The target is the protein with UniProt accession Q6MZZ7, or a domain of it: TFKDETFPAADSSIGQKLLQEKRLSNVIWKRPQDLPGGPPHFILDDISRFDIQQGGAADCWFLAALGSLTQNPQYRQKILMVQSFSHQYAGIFRFRFWQCGQWVEVVIDDRLPVQGDKCLFVRPRHQNQEFWPCLLEKAYAKLLGSYSDLHYGFLEDALVDLTGGVITNIHLHSSPVDLVKAVKTATKAGSLITCATPSGPTDTAQAMENGLVSLHAYTVTGAEQIQYRRGWEEIISLWNPWGWGEAEWRGRWSDGSQEWEETCDPRKSQLHKKREDGEFWMSCQDFQQKFIAMFICSEI

The starting binder is a nanobody, numbered sequentially along its chain: QVQLVESGGGLVQPGGSLRLSCAASGFTSSTYRSYTLGWFRQAPGQGLEAVAAISGSYGRTYYADSVKGRFTISRDNSKNTLYLQMNSLRAEDTAVYYCAAHPGYGSYYTELYDYWGQGTLVTVSS

Backbone model:
Amino acid sequence: TFKDETFPAADSSIGQKLLQEKRLSNVIWKRPQDLPGGPPHFILDDISRFDIQQGGAADCWFLAALGSLTQNPQYRQKILMVQSFSHQYAGIFRFRFWQCGQWVEVVIDDRLPVQGDKCLFVRPRHQNQEFWPCLLEKAYAKLLGSYSDLHYGFLEDALVDLTGGVITNIHLHSSPVDLVKAVKTATKAGSLITCATPSGPTDTAQAMENGLVSLHAYTVTGAEQIQYRRGWEEIISLWNPWGWGEAEWRGRWSDGSQEWEETCDPRKSQLHKKREDGEFWMSCQDFQQKFIAMFICSEI
Amino acid sequence: QVQLVESGGGLVQPGGSLRLSCAASGFTSSTYRSYTLGWFRQAPGQGLEAVAAISGSYGRTYYADSVKGRFTISRDNSKNTLYLQMNSLRAEDTAVYYCAAHPGYGSYYTELYDYWGQGTLVTVSS
């Protein structure tokens, strides 16, 4: 099987920042076949943002952009080529990123850094069975230099590196924005959409009492007008790349809130899915109060 | 409280060079090395423009297209100091230059930055 000498299964590929700050020891590198669980898959079912679960790197800025990318078939196909752990498998995987005006292929081996029986960074779904997100994160780490270089990158860079597109910044506190129209228009055009929370009480990303994470990037996944009582409300859906429900919004229109019980909108069951997967709805009013920026990356 | 103080501004002829410094202090809750730092500028009658930024991880950098190849951002984490080396200066570079800092991830977007200096004037004239 292939062994990548330019991004080896060694501490140099992790980088000193993460090794020192996380006090990592006994990191080993394993191919997915050597992890517990069933046979590995590159893609187990259809490609979905719910296949992504952030691990030990502070790379929400990249994973939020990736979450949005999964909704665009053209970019998804460009980035994620058909590959498998069975057909013509040699332990080699490849991905494409936009760099300096052109698409660049990044080739990796499939040795992943592990502590115990768990991946140290992005974690595979379904008990170690689906690996495209782990391998894509490794490829981006290789492109940038190390897993440490994923730590606190630039919000705009991930969007450009995945698309080659142009960023529009929307100032959520500066003036009224028709969020439903902006999100629907961008989604129809195949644009990637992410957003960011401001700093919280500490200088690090931290889950807040309301369920949002401070200093954190989210994927914007939809926006709707929804019938509520005797009128309409505007709501926006977001996905947290942490990938689990502990850090989901707990206010109005959150999972299990009375707003979902009280709405008579015929789309209720299509919009409201009670899953602990990092995706949630909130009112657009709350969104504009709690978030500072929305980024739309559009094709030139 | 984090405080940022710029220095090194002044009058320079077109084609000349200038080096700006930004001294930072007051980091009691986290270390300077974890902050993303940026230089922004404001020409008379204009809005703020991002010039360059450097992340707190491994010092990844951003440069506006108008300054690429002429300006270099750098940081010295042992002295809590941010630098902007400005070469091949043009009249269009005349502005008040501000140093800014933000914990965690970076952005070219000004409203994400928590801390700002008072600015230093750079004038490029012939």

All structures and binding effects described here are computed, not measured.

## Mutant 1

Does the Y58G mutant hold the target more tightly? Seemingly not; its predicted grip probably loosens, so the start remains the running best. In the binder's CDR2, Y58 rests against target G15, K17 and S148 and hydrogen-bonds to the backbone of Q16 and K17. Glycine keeps none of these contacts, and the pose shifts.

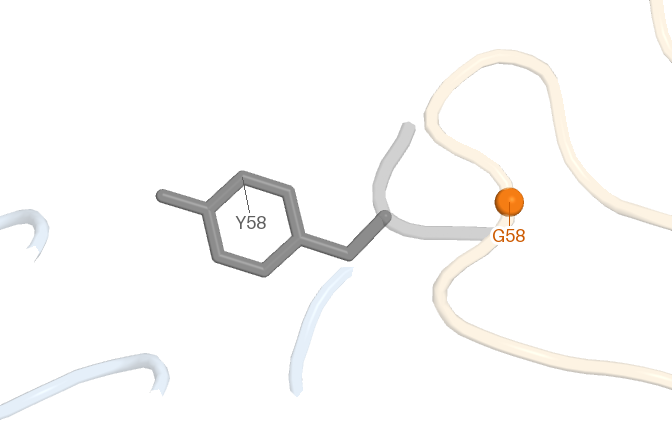
Y58G, with the old binder overlaid on the new pose, shows the old side chain in gray and the new residue in orange; target residues, otherwise blue, are too distant to appear. Only one of the repeated predictions is pictured each time, with dashes for its possible hydrogen bonds; the description keeps to bonds found in a majority of the models.

## Mutant 2

Do S30H, S55I, Y62W, P103M and Y108N together improve or spoil binding? They spoil predicted binding badly and are dropped. Beforehand, binder S30 and P103 meet target D203, Y62 and Y108 lie against target F154, and S55 makes only marginal contact. The mutant cannot be placed reliably on the target, so contacts cannot single out a cause.

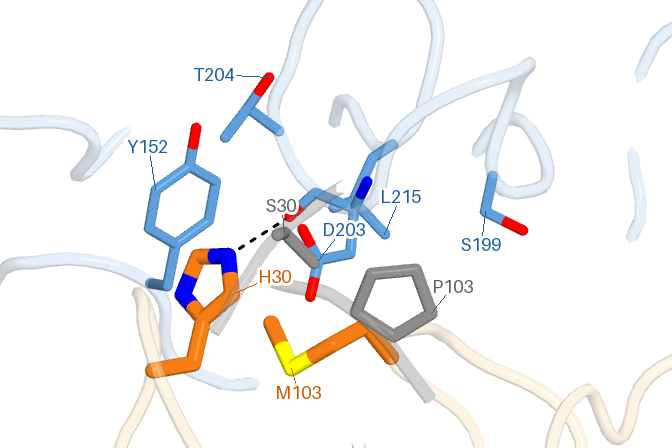
P103M and S30H are shown with target Y152, S199, D203 and L215.

## Mutant 3

Is binding lower or higher after S29T, Y32F, S55T, G56N and Y58G? Higher, by prediction, making this the running best. In CDR2, T55 settles against target G153 and F154, plausibly using its added methyl, while N56 hydrogen-bonds to the target's D203 backbone. Binder T29 and F32 make little or no contact, but S34 and Y105 gain hydrogen bonds to target S199 and A58, respectively. Since Y58G alone probably hurts, the other mutations seem to compensate.

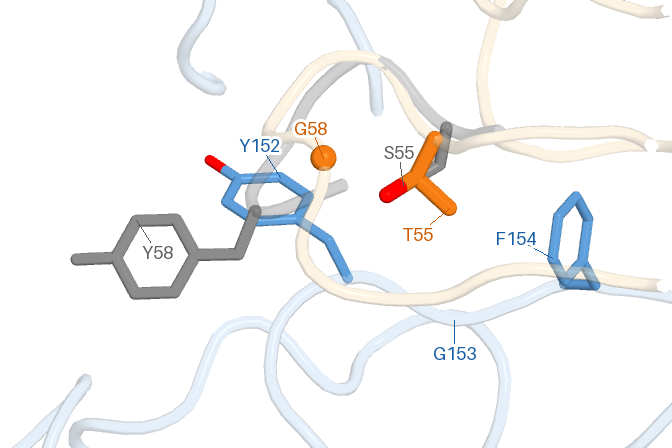
Y58G and S55T appear with target Y152, G153 and F154, the old binder overlaid on the new pose.

## Mutant 4

Would N56S with Y105F be preferred over the running best? No; neither design is predicted to bind better. The mutations remove hydrogen bonds to the target backbone at D203 and A58. Yet F105, in CDR3, still nestles among target C60, W61, Y152, L155, L215 and H216, suggesting that this largely hydrophobic pocket values the ring above the hydroxyl.

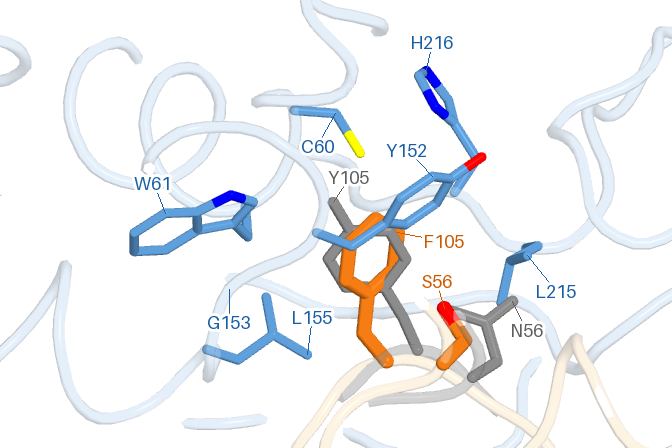
Y105F and N56S are shown with target C60, W61, Y152, L155, L215 and H216.

## Mutant 5

Does pairing T31R with N56S tighten the hold? Seemingly not; the modelled grip stays similar, and neither is kept. CDR1 position 31 finds no lasting partner as threonine or arginine. S56 again gives up the bond to target D203, perhaps offset by new hydrogen bonds from binder S30 and S57 to target G200 and K17.

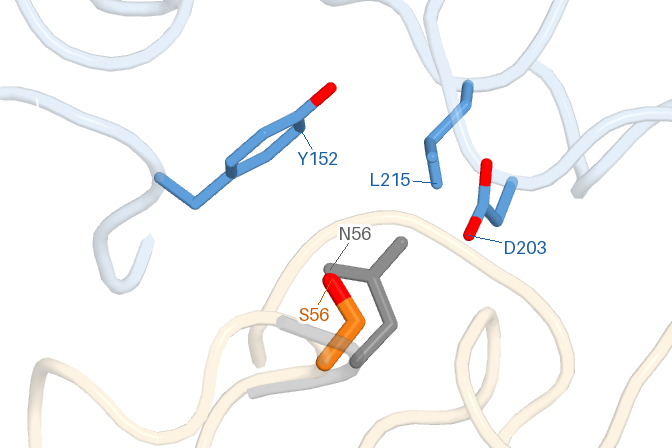
N56S is shown with target Y152, D203 and L215.

## Mutant 6

Do S57V and Y108L tend to improve or spoil binding? They are predicted to do neither, so the running best stands. Binder V57 trades a hydrogen bond to target K17 for contact with Y152 and D203. In CDR3, L108 loses the hydrogen bond to target D157 but still covers F154 and bonds to E156 through its own backbone, which may be why leucine suffices.

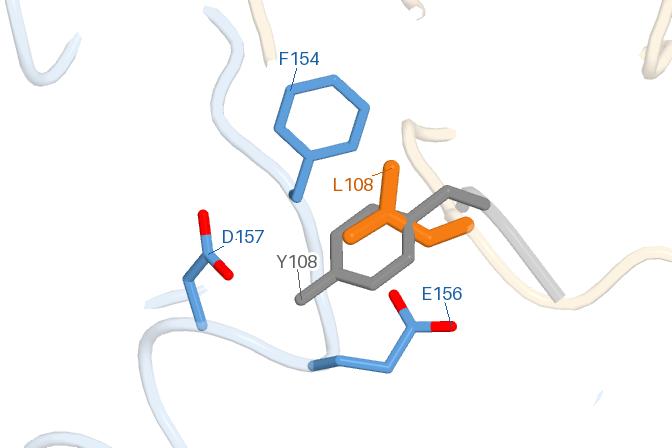
Y108L appears beside target F154, E156 and D157.

## Mutant 7

Is binding lower or higher after S30Y, S107T, E111D and L112M? Computed binding is higher, and all four carry forward. Where S30 has no stable contact, Y30 lays its CDR1 ring along the target loop S199, G200 and P201. In CDR3, flexible M112 keeps leucine's contacts with target N169, H171 and A293, exchanging F295 for I170. Binder T107 preserves the bond to target E156, and D111 stays peripheral. The new packing plausibly helps, though no mutation is isolated here.

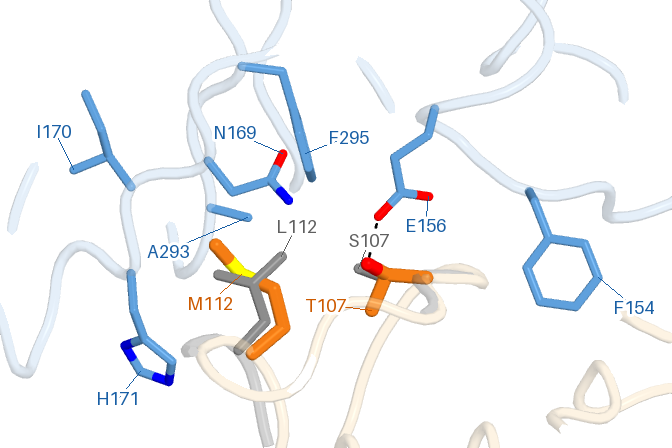
L112M and S107T are shown with target E156, N169, I170, H171, A293 and F295.

## Mutant 8

Would T29S, T31P and N56H be preferred for engaging the target? Yes, this mutant is expected to bind better and becomes the running best. Binder P31 takes over from T29 against target P201 and may stiffen CDR1. Whereas N56 now only grazes target Y152, D203 and L215, the larger H56 fits against them and hydrogen-bonds to the D203 backbone. Either change could contribute.

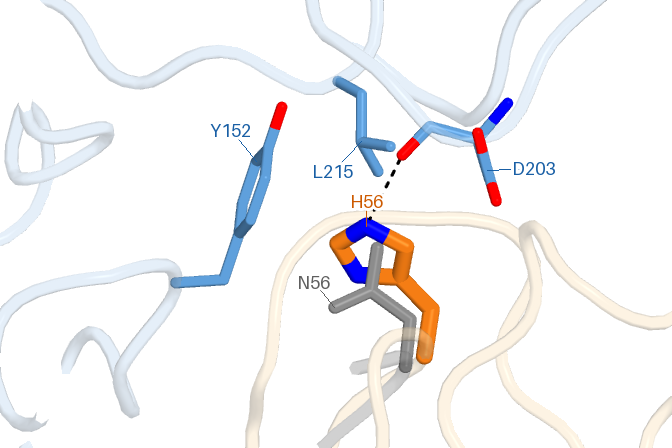
N56H appears with target Y152, D203 and L215.

## Mutant 9

Does a mutant with S34T, S57Y and T110P hold on more tightly? Seemingly not; its predicted grip is similar, and it is set aside. Binder T34 adds contacts with target S199, T202 and D203, Y57 hydrogen-bonds to target E21, and position 110 stays uninvolved. Meanwhile binder H56 lets go of target D203 and R60 of F154, possibly cancelling the gains.

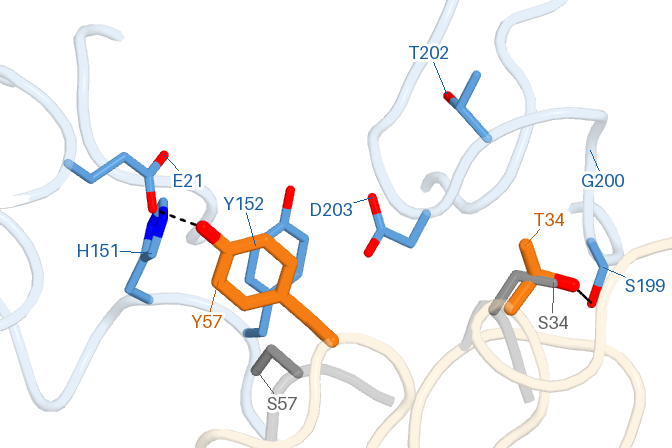
S34T and S57Y are shown with target E21, Y152, S199, T202 and D203.

## Mutant 10

Do S29T and Y105W improve or spoil binding? They spoil it in the prediction, leaving the running best unchanged. Binder position 29 has no firm contact either way. W105 remains in the pocket but loses target H216, and its hydrogen bond moves from the A58 backbone to that of G153. Binder R33 also loses its salt bridge to target D203. The bulkier indole is the likelier cause.

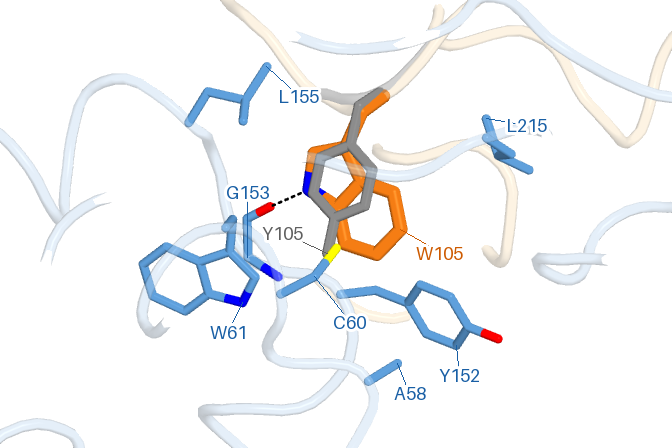
Y105W appears among target A58, C60, W61, Y152, G153, L155 and L215.

## Mutant 11

Is binding lower or higher after S34T and G38A? Neither; modelled binding is essentially the same, so both are left behind. In CDR1, T34 keeps its backbone bond to target S199, adds another hydrogen bond there and touches T202 and D203. Binder position 38 stays off the interface. The contacts do not explain why these additions bring no benefit.

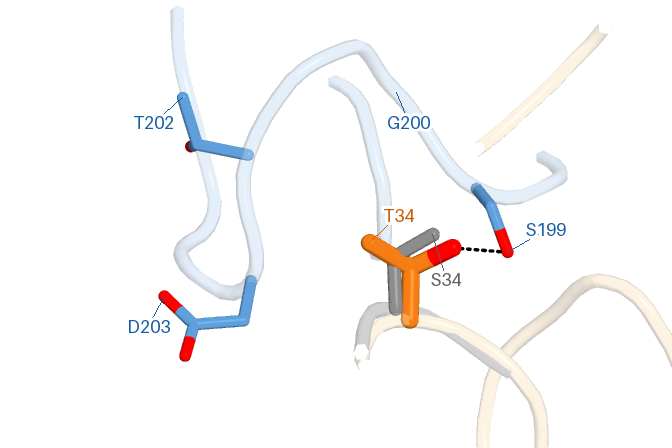
S34T is shown with target S199, G200, T202 and D203.

## Mutant 12

Would S29T with G58H be preferred over the running best? Yes, predicted binding is slightly better, and both are kept. T29 still lacks a steady partner, but H58, unlike glycine, hydrogen-bonds through its backbone to target K17. Binder T55 and S57 close onto target Y152, hinting that CDR2 sits more snugly. Lost salt bridges from binder R33 and R60 to target D203 and D157 may limit the gain.

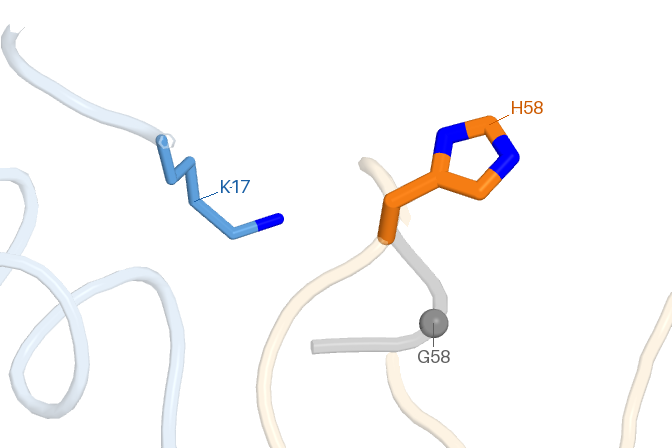
G58H appears beside target K17.

## Mutant 13

Does the G104V mutant grip more tightly? Seemingly not; its computed grip loosens greatly, and glycine stays. In CDR3, G104 hydrogen-bonds through its backbone to target S199. Valine loses that bond and leans on target I292, while binder T55 loses packing with target Y152 and G153. A branched side chain may crowd this spot or prevent a backbone shape that glycine allows.

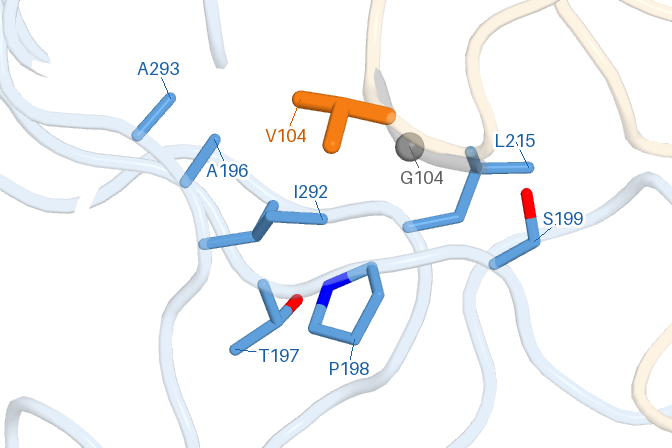
G104V is shown with target A196, P198, S199, L215 and I292.

## Mutant 14

Does Y30G tend to improve or spoil binding? It slightly weakens predicted binding and is not adopted. Binder Y30 lies against target S199 and G200, whereas glycine merely brushes G200. The ring seems modestly useful, and a new contact between binder T29 and target S199 may cushion its removal.

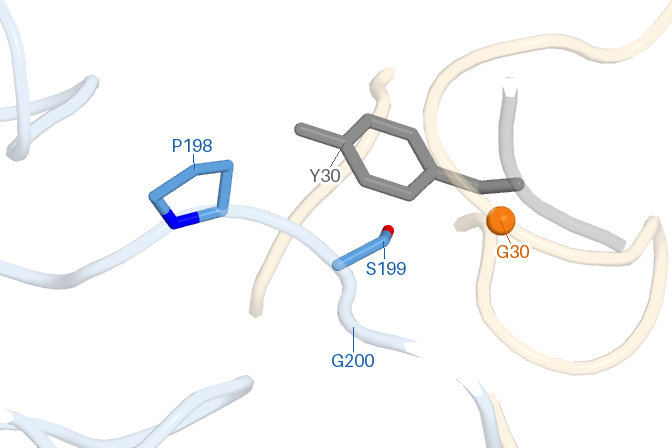
Y30G appears with target P198, S199 and G200.

## What the target wants

Mutant 12 is the best design overall, predicted to bind far better than the start. It carries S29T, S30Y, T31P, Y32F, S55T, G56H, Y58H, S107T, E111D and L112M: QVQLVESGGGLVQPGGSLRLSCAASGFTTYPFRSYTLGWFRQAPGQGLEAVAAITHSHGRTYYADSVKGRFTISRDNSKNTLYLQMNSLRAEDTAVYYCAAHPGYGTYYTDMYDYWGQGTLVTVSS

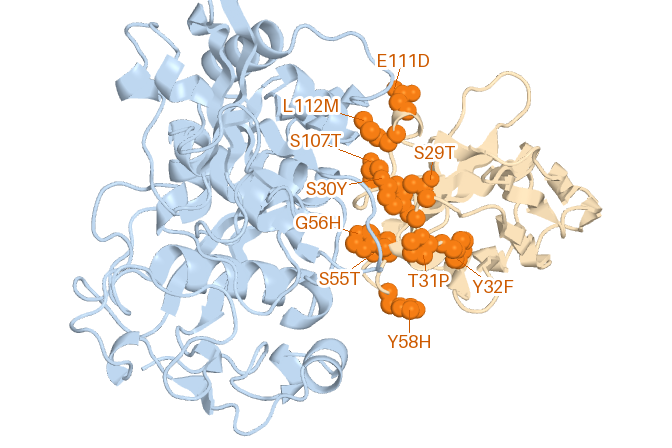
The final complex shows the target in pale blue and the binder in pale orange, with side chains that differ from the start as orange spheres.

The predictions favor a CDR3 with glycine at 104 beside target S199 and tyrosine or phenylalanine at 105, in the pocket around target W61 and L215. Binder positions 106 to 109 hydrogen-bond along target L155 to D157, with tyrosine or leucine at 108 covering F154, while hydrophobic M112 rests on the target's strands.

Around that core, they favor Y30 and P31 against the target loop from S199 to P201, and T55 and H56 near target Y152, with H58 beside target K17, although these gains arise in combinations. They disfavor valine at 104 and probably tryptophan at 105, as well as glycine replacing Y58 without supporting changes. Extra contacts alone, as with T34, do not ensure better predicted binding.